# Minibinder mutations against a DUF1877 domain-containing protein from Corynebacterium heidelbergense

Target sequence: MLVLNLYEIDEAMVEQLRSSEDPADLAWEVAEEGDGETTDFDKHWMDAKEIFADEPAVTRAFGVDPLDEDEQVFVFSPQEVAQLAEELAAVDVHKREAEPMERASGDTEEDDLVEAIEVVDGLTTFFHDAAASNSGVLLLYG

Starting binder, 68 residues: MTEIERVILAELEKLRIVMQAAGSYSGLLPNAFKILRKKRERFGGEYSKEEARKIMRRVYYEEFLNNS

Predicted starting complex, target first:
């Protein structure tokens, strides 16, 4: 999976995705035809996930309970978005820049860390904005 | 693979070349949807909108991303 896609969705769509017999198909329909705010993260989302694996809020933001067997689709209710946005705001992503390079995987480079921080900052901003809109979020790995 | 699946995969491979040259896969899925819309017209009489989406999704994950 090359890209992590995020979509701002309303609570009704969260419930539809959670009750769907084919949530991956419905998620693709939402991604194709939806008019909510969206963002994506290129390959560096994998680096961010590995580097910040010790941050529970970051791990949850990448999704923990998939809706589908291939683990492509995750959703957050507006309540879960609001809580996660608060927890993400408390993460000090720059703490790692101020310390000697510590290994998350044993081969982390400085450029990988910069890109990983940008992903976490982007996730934090997206969840914050979705929380402000009282919206849910769809994650679609693609 | 069926003929429609081979056509879809060929278009996705062209997209991969463009994005590799650009050094970024940002916007990959929106551009894949453009391909689906064009091919839906070619085969739309044979497949419903939902069926076409399922075909595209299977080709995307099972054939295209596996070759990444």

The target site combined a largely acidic helical face (Ala24, Asp25, Trp28, Glu29, Ala31, Glu32, Glu33) with strand residues (Leu2, Val3, Asn5, Tyr7, Asp40, Leu140, Tyr141, Gly142) and loop residues (Met1, Asp22, Asp42, Gln72). The binder met it through helices 2 and 3 and the loop preceding helix 2.

All structures and binding outcomes here were computed, with no experimental affinity measurements behind them. Each candidate was made by mutating the incumbent, the best binder so far, and was compared with it.

## R53Y

Binder Arg53, in helix 3, formed salt bridges with target Asp25 and Glu29, hydrogen-bonded to the Asp25 backbone and lay against Trp28 and Glu29. Its replacement by tyrosine underperformed in silico. Tyr53 kept the packing and added contact and a hydrogen bond with target Glu32, while binder Arg37 and Lys54 picked up salt bridges. These apparently did not make up for removing a positive charge from between acidic side chains.

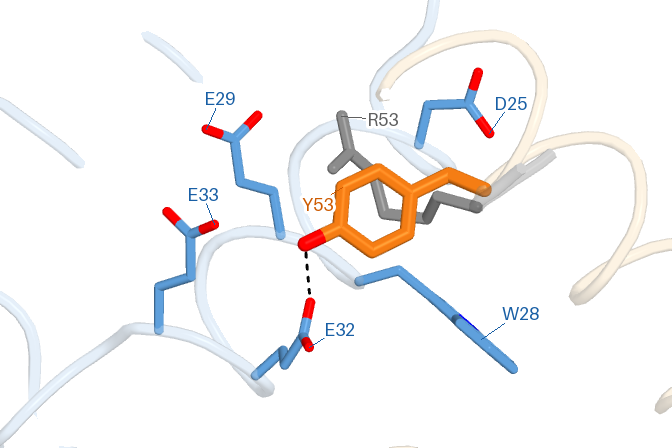
R53Y with target Asp25, Trp28, Glu29, Glu32 and Glu33, showing the old side chain in gray, the new one in orange and target residues in blue. Each close-up shows one of several predicted models, with close polar atoms joined by dashes; the text follows the consensus of the predictions, so the two can differ.

## S24K, M56F and Y61F

Binder loop residue Ser24 hydrogen-bonded to target Asp42. In helix 3, Met56 rested on target Trp28, and Tyr61 contacted target Trp28, Gln72 and Gly142 while hydrogen-bonding to the Tyr141 backbone. The combined mutations came out behind in the prediction. Lys24 only grazed Asp42, Phe56 stayed on Trp28, and Phe61 lay against target Asp70 and Gln72. The lost hydrogen bonds may have mattered, although this candidate could not separate the mutations.

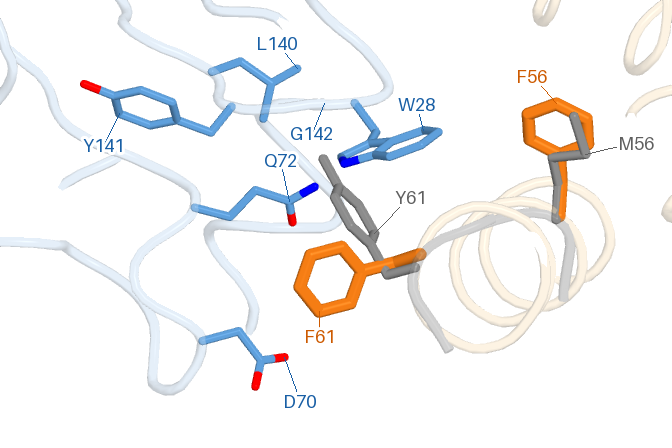
Y61F and M56F near target Trp28, Asp70, Gln72 and Gly142.

## Y61F

Y61F alone removed the hydroxyl from the binder ring that contacted target Trp28, Gln72, Tyr141 and Gly142. The result was a predicted loss. Phe61 still touched Trp28 and Gln72 but lacked the Tyr141 backbone hydrogen bond and the Gly142 contact, suggesting that the hydroxyl held the ring against the target's C-terminal strand.

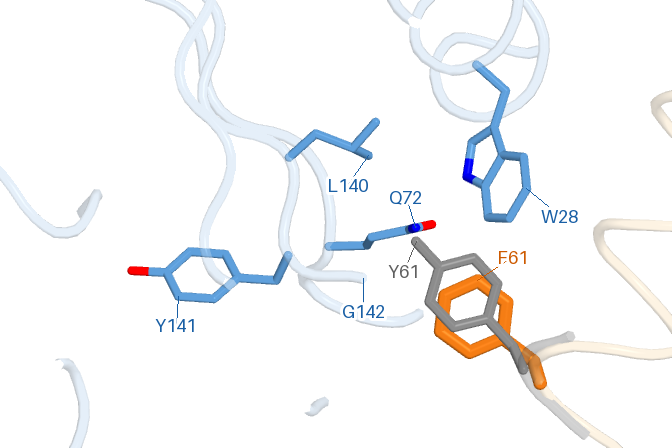
Y61F with target Trp28, Gln72, Tyr141 and Gly142.

## L29M, E50S and Y60L

Binder Leu29, in helix 2, touched target Trp28. In helix 3, Glu50 sat near the like-charged target Asp25, and Tyr60 covered target Trp28 and Gly142. This candidate fell far behind in the prediction. Ser50 replaced the charge repulsion with a hydrogen bond to Asp25, and Met29 and Leu60 both reached Trp28, but Leu60 missed Gly142. Poorer packing around the tryptophan may have outweighed the relief at position 50, though no mutation was tested separately.

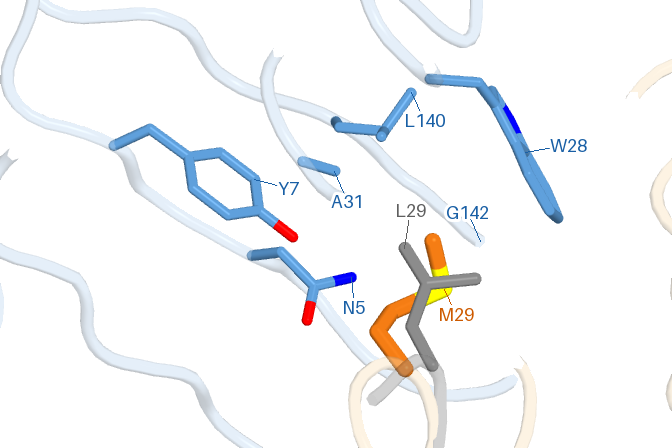
L29M with target Asn5, Tyr7, Trp28, Ala31 and Leu140.

## Y25R

Binder Tyr25, in the loop before helix 2, leaned on target Leu2. Arginine there produced a large predicted loss, and the complex could not be modelled with confidence. A flexible, charged side chain may have been a poor substitute for a ring beside this hydrophobic residue.

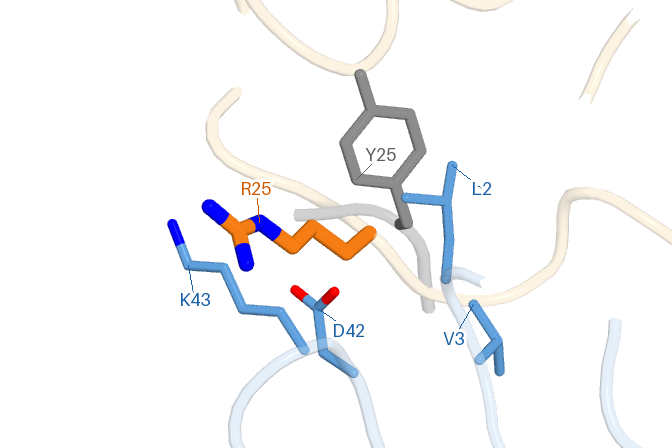
Y25R laid onto the incumbent's pose, with target Leu2, Val3, Asp42 and Lys43.

## R40E

R40E reversed the charge of a binder helix 2 residue that formed a salt bridge with target Glu32. The candidate was about level with the incumbent in silico and was not adopted. Glu40 made no persistent target contact, while binder Tyr60 gained a hydrogen bond to the target Gly142 backbone and contacts at the target's N-terminus shifted from Leu2 to Met1. The salt bridge therefore appeared dispensable.

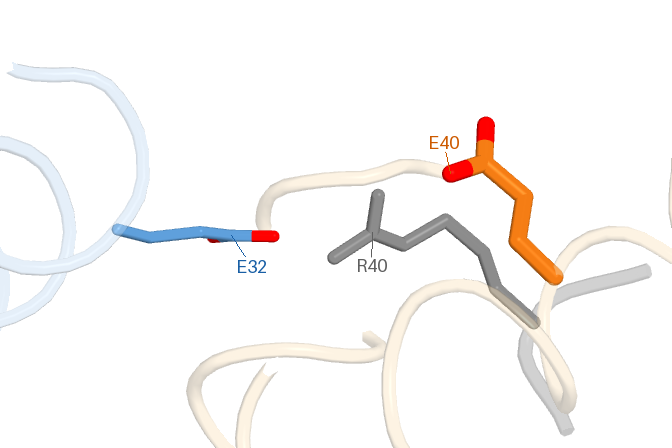
R40E with target Glu32.

## R57F

Binder Arg57, in helix 3, paired with target Asp22 and lay along Ala24, Asp25 and Trp28. With phenylalanine in its place, the binder underperformed severely in silico. No reliable binding mode emerged. Arginine can pack through its aliphatic stem while pairing with a carboxylate at its tip, and a phenyl ring presumably could not serve both roles.

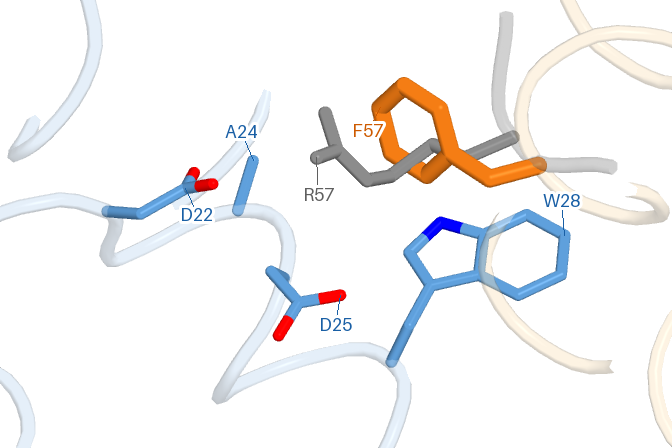
R57F with target Asp22, Ala24, Asp25 and Trp28.

## R53F

Phenylalanine was next placed at binder position 53, where arginine bridged target Asp25 and Glu29 and touched Trp28. The prediction put it behind the incumbent. Phe53 lay on target Glu29 and Glu32, without the salt bridges or the Trp28 contact. As with tyrosine, a new bridge from binder Arg37 to Glu32 apparently failed to compensate, again pointing to a preference for positive charge at position 53.

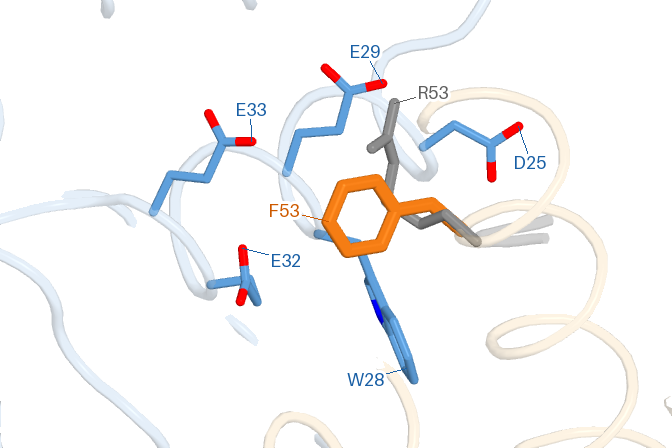
R53F with target Asp25, Trp28, Glu29, Glu32 and Glu33.

## P30N, E46Q and A52V

Binder Pro30 and Glu46, in helix 2, and Ala52, in helix 3, had no stable contact with the target. Mutating them together gave a large predicted loss and left the binder's placement uncertain. Interface contacts did not explain this. Removing the proline or putting a β-branched valine in a helix might have disturbed the binder's own shape.

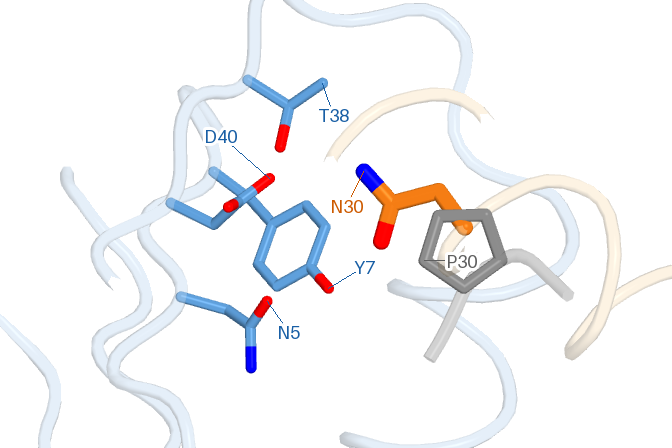
P30N with target Asn5, Tyr7, Thr38 and Asp40.

## R57E

R57E put an acid in place of the binder arginine that spanned target Asp22, Ala24, Asp25 and Trp28. It came out far behind in the prediction, without a dependable model of the complex. Glutamate would forfeit the salt bridge and probably repel both aspartates, consistent with the need for charge inferred from R57F.

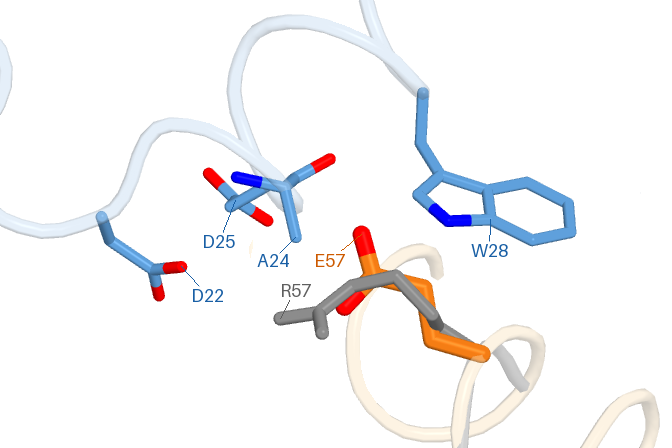
R57E with target Asp22, Ala24, Asp25 and Trp28.

## L29Q

Binder Leu29, which rested against target Trp28, was changed to glutamine. A large predicted loss followed, and the binder could not be docked convincingly. A polar amide was probably ill suited to a position that shielded part of the indole ring from water.

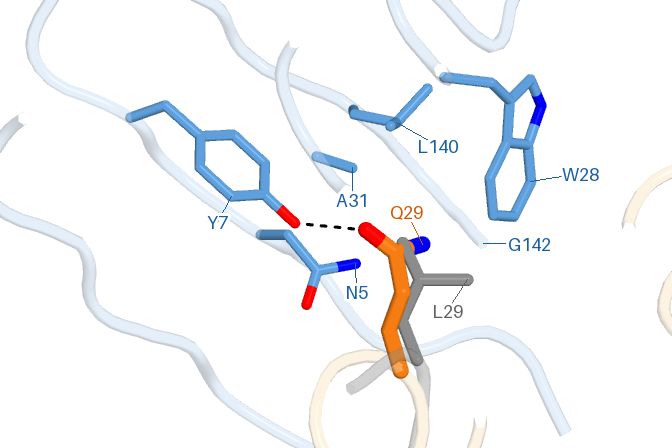
L29Q with target Asn5, Tyr7, Trp28, Ala31 and Leu140.

## G23M, R40K and R53N

Binder loop residue Gly23 just brushed target Asp42, Arg40 paired with target Glu32, and Arg53 engaged target Asp25, Trp28 and Glu29. The triple mutant underperformed by a wide margin in silico and yielded no trustworthy complex. Losing Arg53 was a plausible contributor, given the earlier mutations there, but replacing the glycine could also have strained the loop.

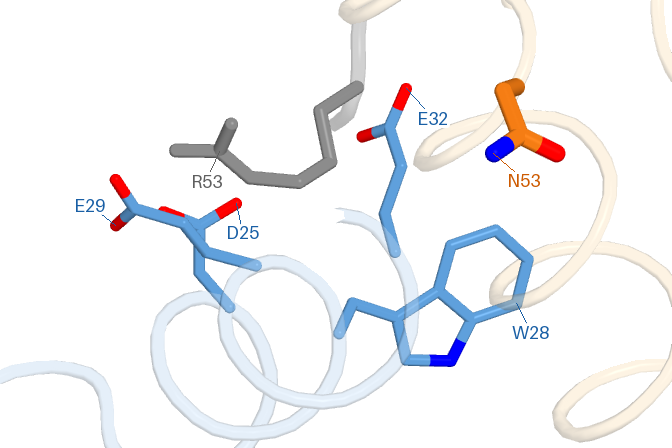
R53N laid onto the incumbent's pose, with target Asp25, Trp28, Glu29 and Glu32.

## R40Y

Tyrosine replaced binder Arg40, the salt-bridge partner of target Glu32. The predicted loss was large, and the modelled arrangement was unreliable. Because glutamate had been tolerated here, the missing bridge alone could not explain the result. The bulky ring may have been hard to accommodate.

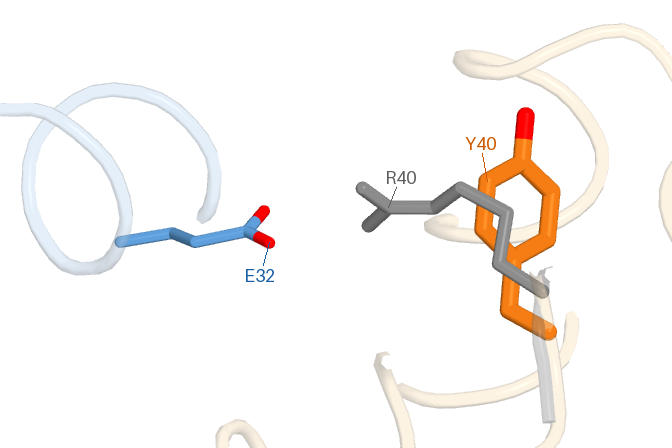
R40Y laid onto the incumbent's pose, with target Glu32.

## A10E, Y61R and S68Q

Binder Ala10, in helix 1, had no lasting target contact. Tyr61 engaged target Trp28, Gln72, Tyr141 and Gly142, and the terminal Ser68 touched target Leu2. This candidate outperformed the starting design in silico and became the incumbent, carrying all three mutations forward. Arg61 formed a salt bridge with target Asp70 and a hydrogen bond with Gln72, and binder Arg53 gained a bridge to target Glu32. Neither Glu10 nor Gln68 held a target contact. The comparison did not establish which mutation helped.

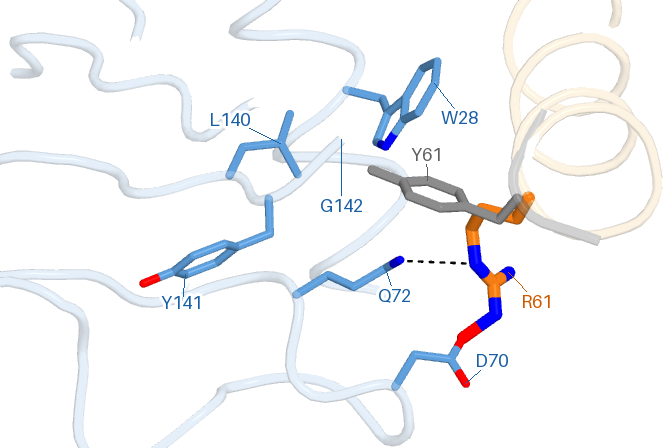
Y61R with target Trp28, Asp70, Gln72, Tyr141 and Gly142.

## R61Y

Binder Arg61, now engaged with target Asp70 and Gln72, was returned to tyrosine. The reversion came out ahead in the prediction and was retained. Tyr61 recovered its packing on target Trp28, Gln72 and Gly142 and hydrogen-bonded to both Trp28 and the Tyr141 backbone. A ring with a hydroxyl thus seemed to suit this position better than a charge. The new incumbent differed from the start only by A10E and S68Q, which implicated one or both in the earlier gain, although contacts did not show why.

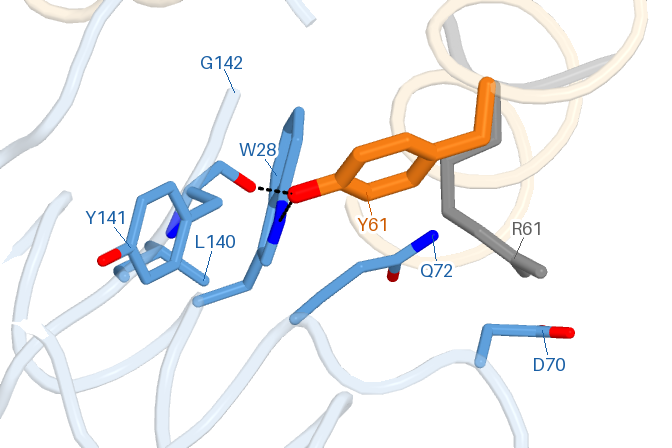
R61Y with target Trp28, Asp70, Gln72, Tyr141 and Gly142.

## Y25L, R57I and F64W

Binder Tyr25 and Phe64, the latter in helix 3, both touched target Leu2, while Arg57 lay across target Asp22, Ala24, Asp25 and Trp28. Together the mutations fell far behind the incumbent in the prediction, with no well-defined binding mode. The other replacements of Arg57 suggested that its removal could have sufficed, so little could be concluded about Leu25 or Trp64.

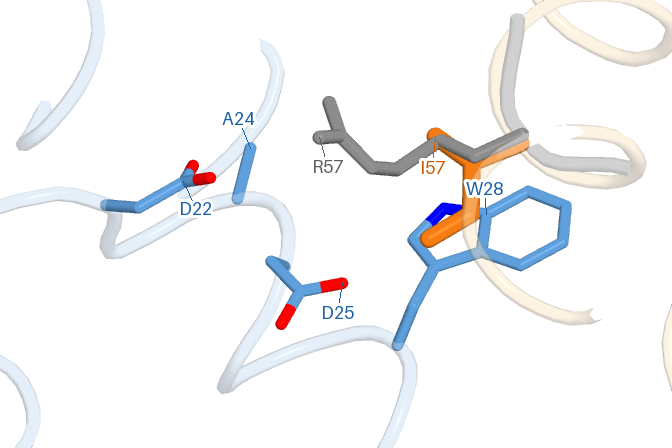
R57I laid onto the incumbent's pose, with target Asp22, Ala24, Asp25 and Trp28.

## K39M

Binder Lys39, in helix 2, made no sustained contact with the target. Changing it to methionine gave a predicted gain, and the candidate became the incumbent. Met39 also stayed clear of the target, but the salt bridge to target Glu32 passed from binder Arg53 to Arg40. The benefit was probably indirect, perhaps through the stability or positioning of helix 2.

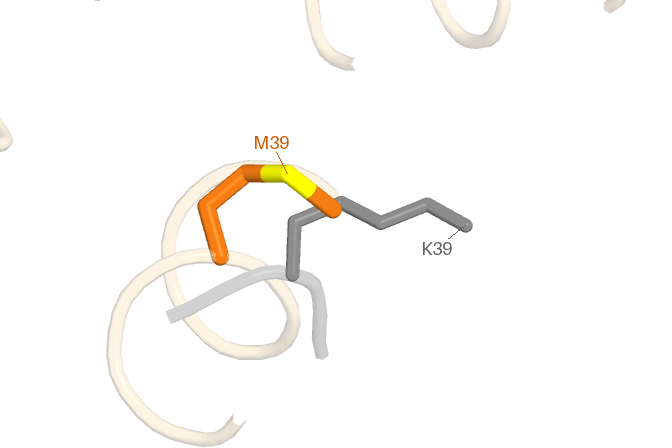
K39M, with no target residue near enough to be drawn.

## G27A

Binder Gly27, just before helix 2, made a backbone hydrogen bond with target Asp40. The alanine candidate underperformed in silico and was set aside. Ala27 preserved that bond, so the contacts offered no explanation. The added methyl group may have restricted the loop's conformation.

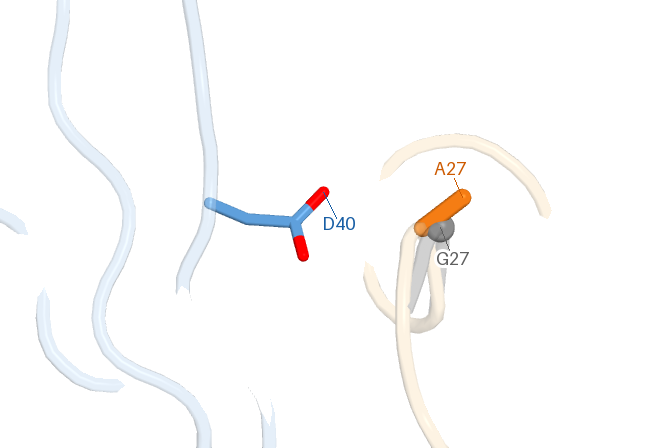
G27A with target Asp40.

## Final design

The best design was the K39M candidate, carrying A10E, K39M and S68Q. It far outperformed the start in silico and had a confidently modelled interface, although none of the mutated residues held a target contact.

Final sequence: MTEIERVILEELEKLRIVMQAAGSYSGLLPNAFKILRKMRERFGGEYSKEEARKIMRRVYYEEFLNNQ

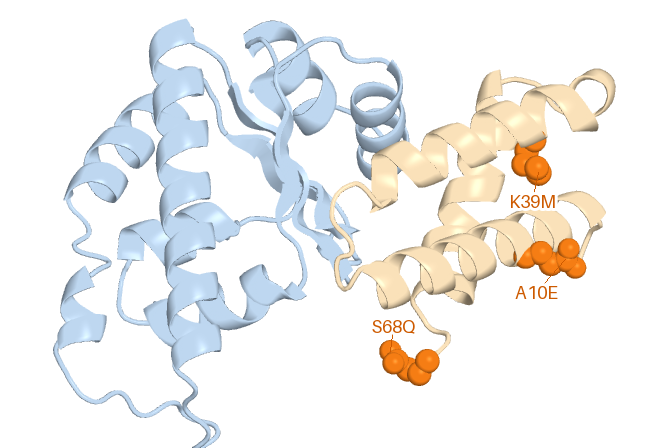
The final complex, with the target in pale blue, the binder in pale orange and side chains that differ from the start as orange spheres.

## What the predictions favored

The modelled interface centered on target Trp28, surrounded by binder Leu29, Phe33, Met56, Tyr60 and Tyr61 and by the side chains of Arg53 and Arg57. The predictions favored leucine over polar glutamine at binder position 29. At position 61 they favored tyrosine over phenylalanine or arginine, probably because it both packed and hydrogen-bonded to the target backbone.

The acidic patch of target Asp22, Asp25 and Glu29 was best met by arginines at binder positions 53 and 57. Aromatic replacements at either, and an acid at 57, were predicted losses. Binder position 40 tolerated charge reversal but not tyrosine.

Binder residues 24 to 27 hydrogen-bonded to target Asp40 and Asp42, and in this loop the predictions favored tyrosine over arginine at 25 and glycine over alanine at 27. Overall, they favored preserving these contacts and exploring noncontacting positions, with the caution that mutations there also produced a large predicted loss.